# Side-chain swaps in a nanobody against a DprA winged helix protein

The target was the DprA winged helix domain-containing protein from Eubacteriales.

Target sequence: MDEELFRHLVFLEKDSGIDMEEFIKLGYFIRCNDTVYRTEKLEEELKEFIEVKKESLFAAIKELGSAKDINKVMELAGIQQFITFSILADELVREGRIVKDKENICLLK

Starting nanobody, numbered sequentially along the chain: QVQLQESGGGLVQAGGSLRLSCAASGFTLPNNVVGWYRQAPGKEREFVAWIVGVWYLKYADSVKGRFTISRDNAKNTVYLQMNSLKPEDTAVYYCARRSLYSRDTNRYWGQGTQVTVSS

Co-folded model of the target and the binder:
């Protein structure tokens, strides 16, 4: 799973150009009574993607000593999209591994 | 259960400001997409703003520079600061939540709060 697929599977943007029926065929969603539900397969793959990328982000922050230069942190972590960084950093903050200092800085705890 | 409670709506003169609050229960703000939508009489519900993770903010073009979305994890609350209000901002404002991970992809809606901007 790459970042672009991750974003599409999480947000299901109306104009993404990705067909929900294709995601159903891939086993990521099921339709029941006009409601679309995520499958266990999707949940497991999303958790794996987030866990792997979250650890890469944390390692990059440790190497640089902080997340003061977000672009440099993302480059070192192999993260290309700011939305991915934002989600992963939020997890690290929730876990107490980093703290948010001002709008654009995460610091090691 | 997931619940969203909007507050802070009201009547304000054009050029004025309001701050909307969305108090969340049944989930924590991390790992969720939370945002604001609005519906004017006779129109479709439209996107206003959302917040994802620590820093990812998105705004509708019609509100950029005037509205600011924020959150307070300790209070489990999302805010919409609305400045320089115009009559065309008159609508019922809804808070909505969607999980990043959960198998339930339903978008949960609050009851809405009325914002009326007079000339």
């Amino acid at each position: 799973m790459d970042e672009e697929l991750f974003r599409h599977l999480v947000f299901l943007e109306k104009d993404s150009g990705i067909d929900m029926e294709e995601f159903i065929k891939l086993g990521y969603f099921i339709r029941c009574n006009d409601t679309v539900y995520r499958t266990e397969k999707l949940e497991e793959e999303l958790k794996e993607f987030i866990e792997v990328k979250k650890e890469s982000l944390f390692a990059a922050i440790k190497e640089l000593g902080s997340a003061k230069d977000i672009n440099k942190v993302m480059e070192l972590a192999g993260i290309q999209q700011f939305i991915t960084f934002s989600i992963l950093a939020d997890e690290l903050v929730r876990e107490g591994r980093i703290v948010k200092d001002k709008e654009n800085i995460c610091l090691l705890k | 259960q997931v619940q969203l409670q909007e507050s802070g709506g009201g009547l304000v003169q054009a050029g004025g400001s309001l701050r909307l609050s969305c108090a969340a229960s049944g989930f924590t703000l991390p790992n969720n997409v939370v945002g604001w939508y609005r519906q004017a009489p006779g129109k479709e519900r439209e996107f206003v703003a959302w917040i994802v993770g620590v820093w990812y903010l998105k705004y509708a073009d019609s509100v950029k520079g005037r509205f600011t979305i924020s959150r307070d994890n300790a209070k489990n609350t999302v805010y919409l600061q609305m400045n320089s209000l115009k009559p065309e901002d008159t609508a019922v404002y809804y808070c909505a939540r969607r999980s990043l991970y959960s198998r339930d992809t339903n978008r949960y809606w609050g009851q809405g709060t009325q914002v009326t901007v007079s000339s």

All structures and binding effects described here were computed rather than measured.

## W55L

Leucine replaced Trp55 in the binder's CDR2. The starting design could not be placed reliably on the target, so the tryptophan's partners were unknown. In this mutant, predicted binding was diminished. Its placement was also uncertain, leaving no contacts to explain the loss.

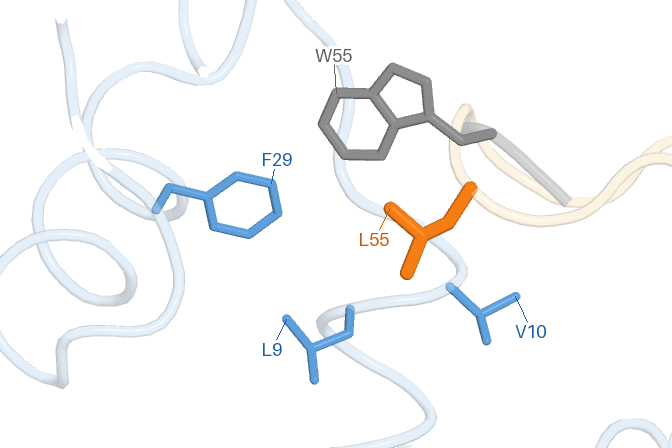
W55L with target Leu9, Val10 and Phe29, showing the old side chain in gray, the new one in orange and target residues in blue. Each close-up shows one of several predicted models, with close polar atoms joined by dashes; the text follows the consensus of the predictions, so the two can differ.

## V54N

The neighboring CDR2 residue, Val54, likewise without assignable partners, became asparagine. The predicted consequence was weakened binding. Again no dependable pose offered a reason, and the starting design remained the incumbent.

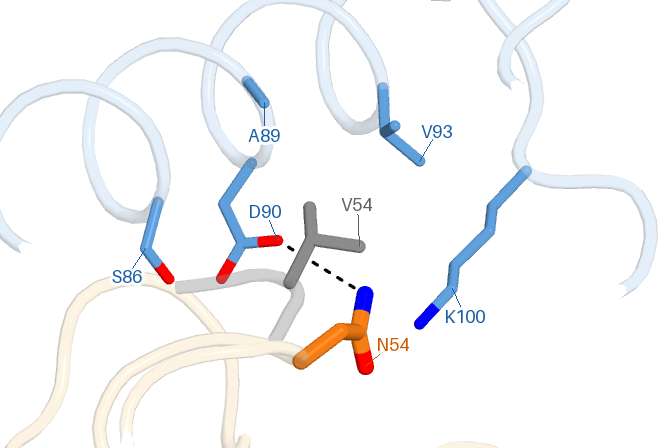
V54N with target Ser86, Ala89, Asp90, Val93 and Lys100.

## P30S/V33I

In CDR1, Pro30 became serine and Val33 became isoleucine, neither old residue having known contacts. Predicted binding went up sharply, and this mutant became the incumbent.

A defined pose emerged, with Ile33 against target Phe11 and Ser30 grazing target Asp90 and Arg94. Removing proline may have freed the loop, or isoleucine may have reached the aromatic ring better, but neither swap was tested alone.

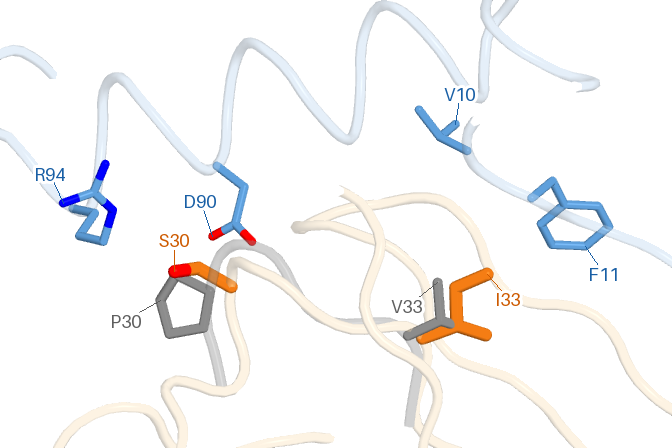
P30S/V33I with target Val10, Phe11, Asp90 and Arg94.

## R103L/T105G

In CDR3, Arg103 became leucine and Thr105 became glycine. The arginine had hydrogen-bonded to the backbone of target Arg38 and contacted Glu43. The threonine had rested against target Leu12, Val36 and Arg38, hydrogen-bonding to the Val36 backbone.

The computed verdict was a severely impaired binder, with no reliable pose. Losing two side chains that gripped the target's backbone probably unfastened the loop.

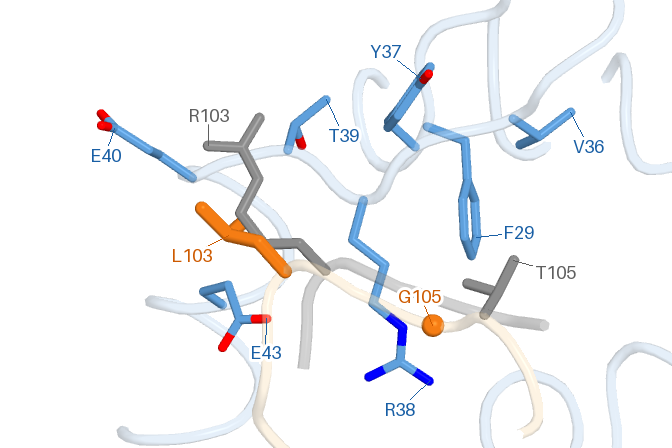
R103L/T105G with target Val36, Tyr37, Arg38, Glu40 and Glu43.

## Y101F

This swap removed the hydroxyl from CDR3 Tyr101, which lay against target Val10, Ile50 and Ile87. The mutant showed enhanced predicted binding and became the incumbent.

Phe101 kept those partners and added target Phe6, while binder Asn31 gained a hydrogen bond to target Glu91. The hydrophobic pocket probably accepted a plain ring more readily than one carrying a polar group.

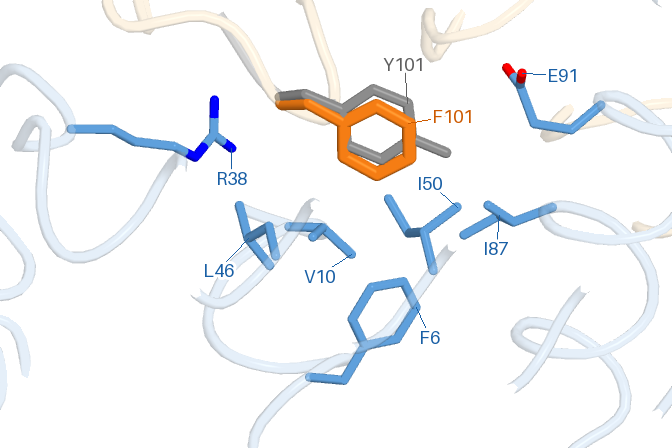
Y101F with target Phe6, Val10, Ile50 and Ile87.

## S99V/R103N

CDR3 Ser99 became valine and Arg103 became asparagine. Both had hydrogen-bonded through their backbones to target Arg38, and the arginine had also touched target Glu40 and formed a salt bridge with Glu43.

The modelled consequence was greatly weakened binding, and the pose became uncertain. Lost charge or a branched valine straining the loop could each have contributed.

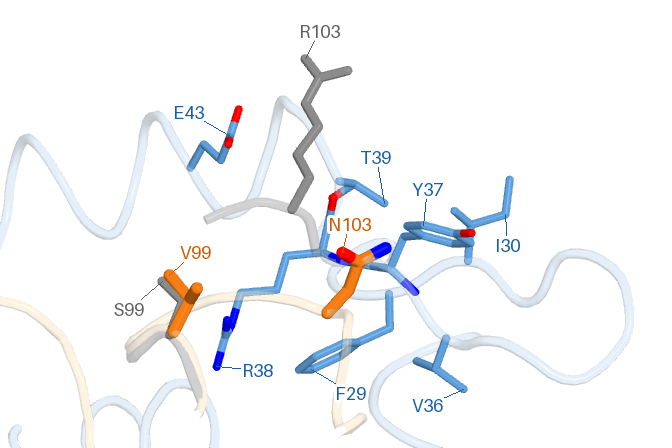
S99V/R103N with target Val36, Tyr37, Arg38 and Glu43.

## R103W

Binder Arg103, which engaged target Arg38, Glu40 and Glu43, was changed on its own to tryptophan. Predicted binding went down steeply, and no trustworthy pose remained. Bulk apparently could not substitute for a flexible, positive side chain beside these glutamates.

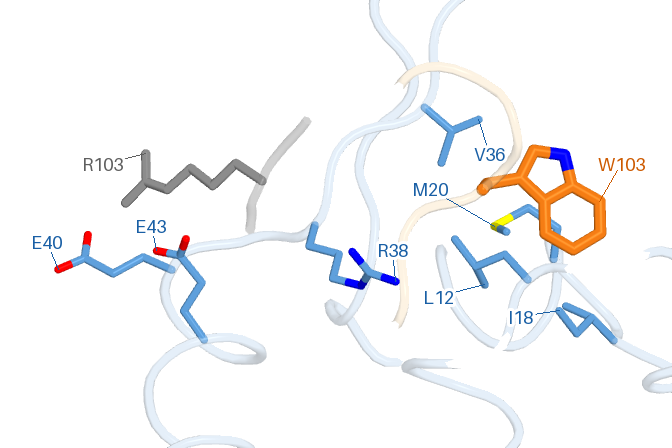
R103W with target Arg38, Glu40 and Glu43.

## F101Q

Glutamine replaced binder Phe101, which had nestled among target Phe6, Val10, Ile50 and Ile87. This variant was predicted to be a much poorer binder.

Gln101 found no lasting partner and the pose shifted. Binder Arg98 lost target Leu12 and Glu13, and binder Val54 lost its hydrogen bond to target Lys100. As the comparison with tyrosine had suggested, the pocket seemed to prefer a nonpolar ring.

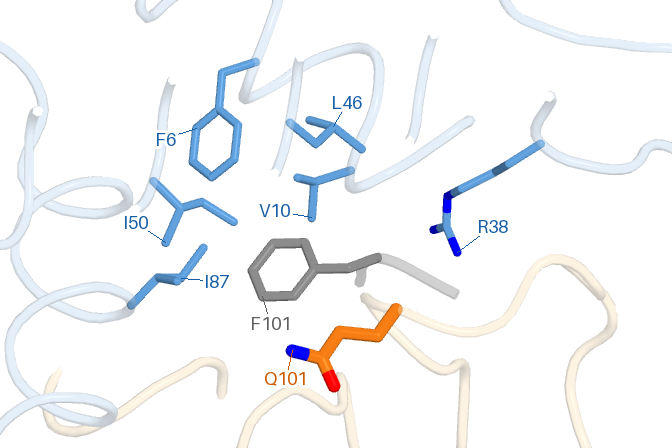
F101Q with target Phe6, Val10, Leu46, Ile50 and Ile87.

## S30F

CDR1 Ser30, which only brushed target Asp90 and Arg94, became phenylalanine. Predicted binding was enhanced, making this mutant the incumbent.

The ring lay along the target helix at Asp90, Val93 and Arg94, and binder Trp55 also reached Val93. Covering this surface, where even charged residues offer nonpolar carbon atoms, probably outweighed the contacts that CDR2 lost with target Ser86 and Ile87.

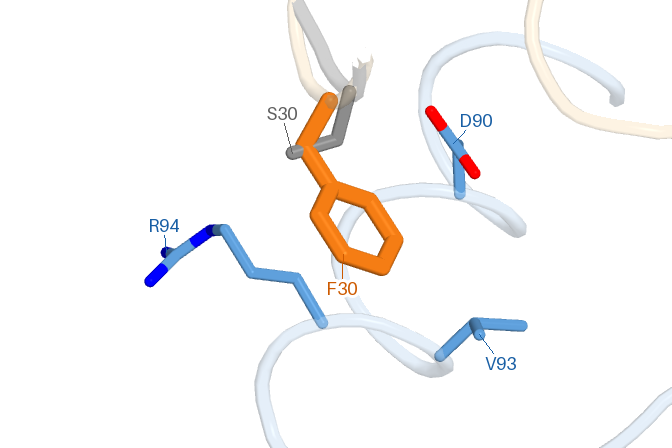
S30F with target Asp90, Val93 and Arg94.

## T105E

Glutamate replaced CDR3 Thr105, which had fitted against target Leu12, Val36, Tyr37 and Arg38 and hydrogen-bonded to the Val36 backbone. The expected consequence was weakened binding.

Glu105 made no persistent contact, and binder Ile33, Ser99 and Leu100 lost contacts with target Phe11, Arg38 and Val10, respectively. A long, charged side chain probably could not occupy threonine's niche beside the strand.

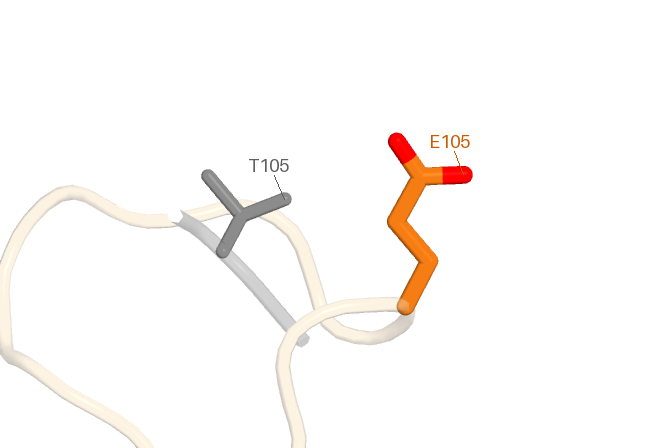
Close-up of the binder's T105E swap.

## V52F

CDR2 Val52, in contact with target Ile83, was enlarged to phenylalanine. Computed binding dropped sharply.

Phe52 touched target Phe11, Ile83 and Ile87, but binder Trp55 traded target Ala89 and Val93 for Ile70 and Ile105, and binder Arg98 lost target Leu12. The ring seemed to gain its contacts by displacing other parts of the interface.

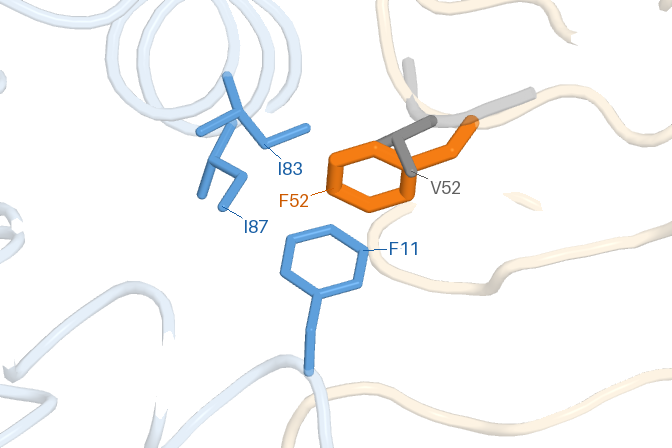
V52F with target Phe11, Ile83 and Ile87.

## N31S/R103L

CDR1 Asn31, hydrogen-bonded to target Glu91, became serine. Binder Arg103, now salt-bridged to both target Glu40 and Glu43, became leucine. The predicted verdict was a greatly impaired binder.

Ser31 kept the hydrogen bond. Leu103 touched target Arg38, Thr39 and Glu43 but lacked the salt bridges and backbone pairing, and binder Ser99 and Thr105 lost their hydrogen bonds to the target strand. This suggested damage around position 103, although the swaps were not separated.

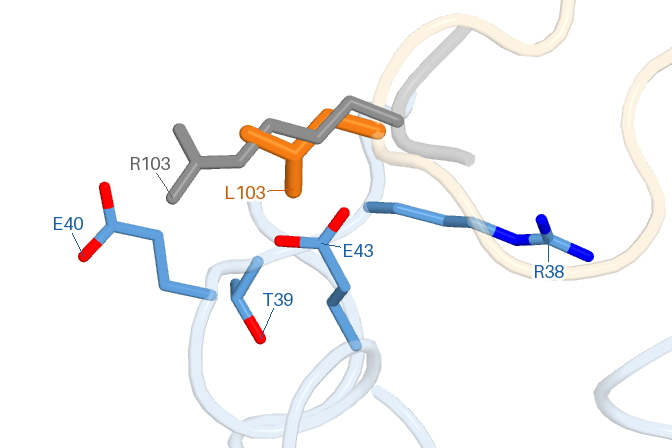
R103L with target Arg38, Thr39, Glu40 and Glu43.

## G53N

CDR2 Gly53, in marginal contact with target Asp90, became asparagine. In this mutant, predicted binding was roughly preserved, and the incumbent stayed.

Asn53 met target Ser86 and Asp90 and hydrogen-bonded to the Ser86 backbone. However, binder Ile33 and Trp50 lost target Phe11, and binder Val54 lost its hydrogen bond to target Lys100. Gains and losses apparently cancelled.

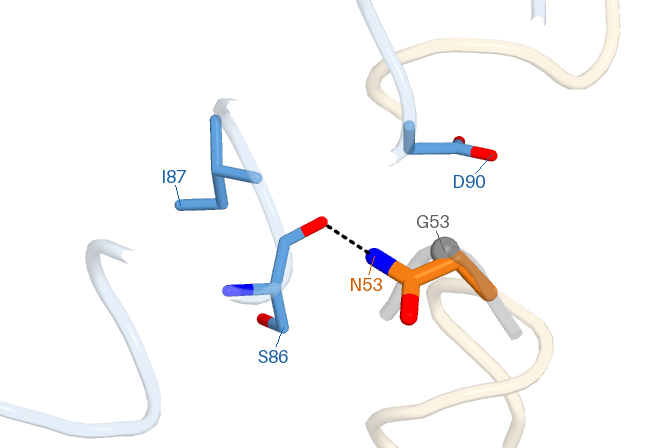
G53N with target Ser86, Ile87 and Asp90.

## N31R

Arginine replaced binder Asn31, the hydrogen-bond partner of target Glu91. The predicted consequence was strengthened binding, and the mutant became the incumbent.

Arg31 lay against target Glu91 and Arg94, forming a salt bridge with the glutamate. That attraction probably outweighed both the nearby positive charge of Arg94 and the lost contact between binder Phe101 and target Phe6.

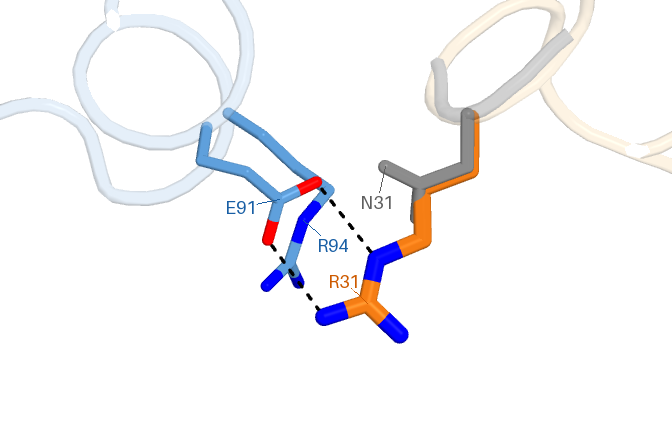
N31R with target Glu91 and Arg94.

## L100V

CDR3 Leu100 was shortened to valine. It had touched target Val10 and Ile87 while its backbone hydrogen-bonded to target Arg38. Predicted binding fell steeply.

Val100 kept Val10 and the hydrogen bond but no longer reached Ile87, and neighboring Phe101 lost target Val10. Leucine's length was probably needed to span this hydrophobic patch.

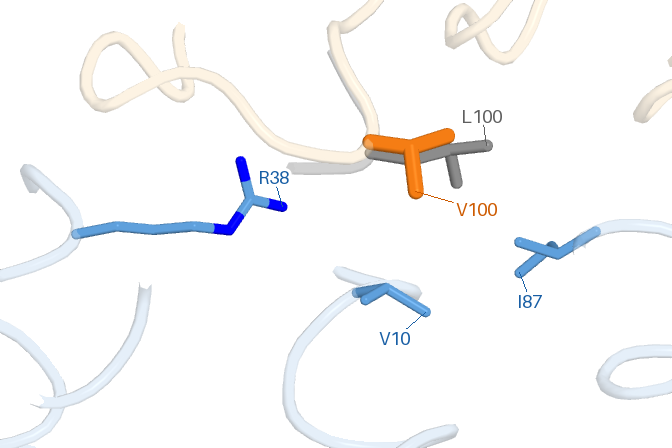
L100V with target Val10, Arg38 and Ile87.

## G53L/V54T

In CDR2, Gly53 became leucine and Val54 became threonine. The glycine had skimmed target Asp90, while the valine had leaned on target Lys100 and hydrogen-bonded to it through its own backbone.

The computed verdict was a far poorer binder, without a settled pose. Asparagine had been tolerated at position 53, so merely adding a side chain seemed an insufficient explanation. Leucine's hydrophobic bulk, threonine's polarity or both may have been responsible.

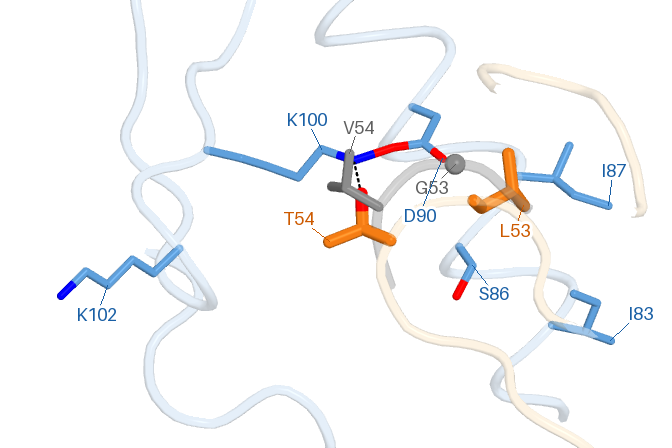
G53L/V54T with target Ser86, Ile87, Asp90 and Lys100.

## F30Y/R103T

Binder Phe30, lying on target Asp90, Val93 and Arg94, became tyrosine. Binder Arg103, paired with target Arg38, Glu40 and Glu43, became threonine. The mutant's predicted binding was greatly diminished.

Tyr30 kept the same partners. Thr103 still touched Arg38 and Glu43 but lost the salt bridges and the backbone pairing with Arg38. Removing the arginine was the likelier cause, though a cost from tyrosine could not be excluded.

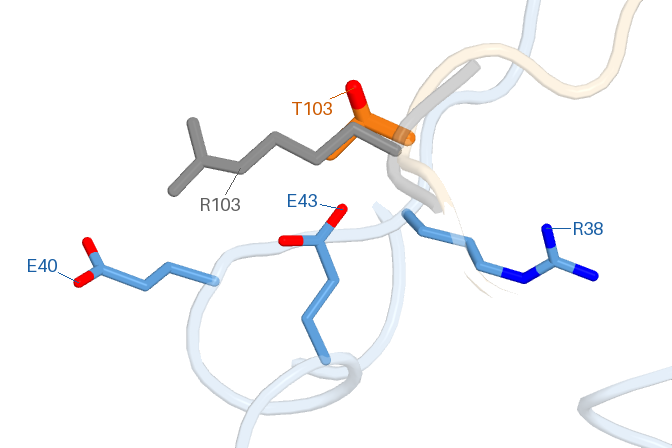
R103T with target Arg38, Glu40 and Glu43.

## P30F/N31R/V33I/Y101F and the target's preferences

The best design carried these four swaps and was predicted to bind far better than the start, with a confidently modelled interface.

Its sequence: QVQLQESGGGLVQAGGSLRLSCAASGFTLFRNIVGWYRQAPGKEREFVAWIVGVWYLKYADSVKGRFTISRDNAKNTVYLQMNSLKPEDTAVYYCARRSLFSRDTNRYWGQGTQVTVSS

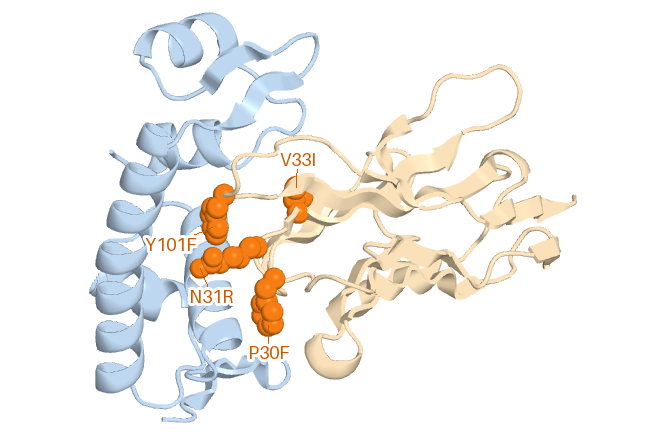
The whole complex, with the target in pale blue, the binder in pale orange and side chains differing from the start as orange spheres.

In CDR3, the predictions favored leucine at 100 and phenylalanine at 101 to cover target Val10, Ile50 and Ile87. They also favored arginine at 103 beside target Glu40 and Glu43, and a small hydrogen-bonding threonine at 105 against the strand bearing Val36. The loop's backbone held target Arg38, while binder Arg98 and Arg107 paired with target Glu13.

In CDR1, they favored an aromatic ring at 30 on the helix around target Val93 and arginine at 31 opposite target Glu91. Isoleucine at 33 covered target Phe11, though its contribution was never isolated. In CDR2, they favored keeping compact valines at 52 and 54 and a broad tryptophan at 55, while 53 accepted glycine or asparagine.

The predictions argued against a polar side chain at binder position 101, a shorter one at 100, a bulky ring at 52 and glutamate at 105. Every mutant that gave up Arg103 was predicted to bind far more weakly.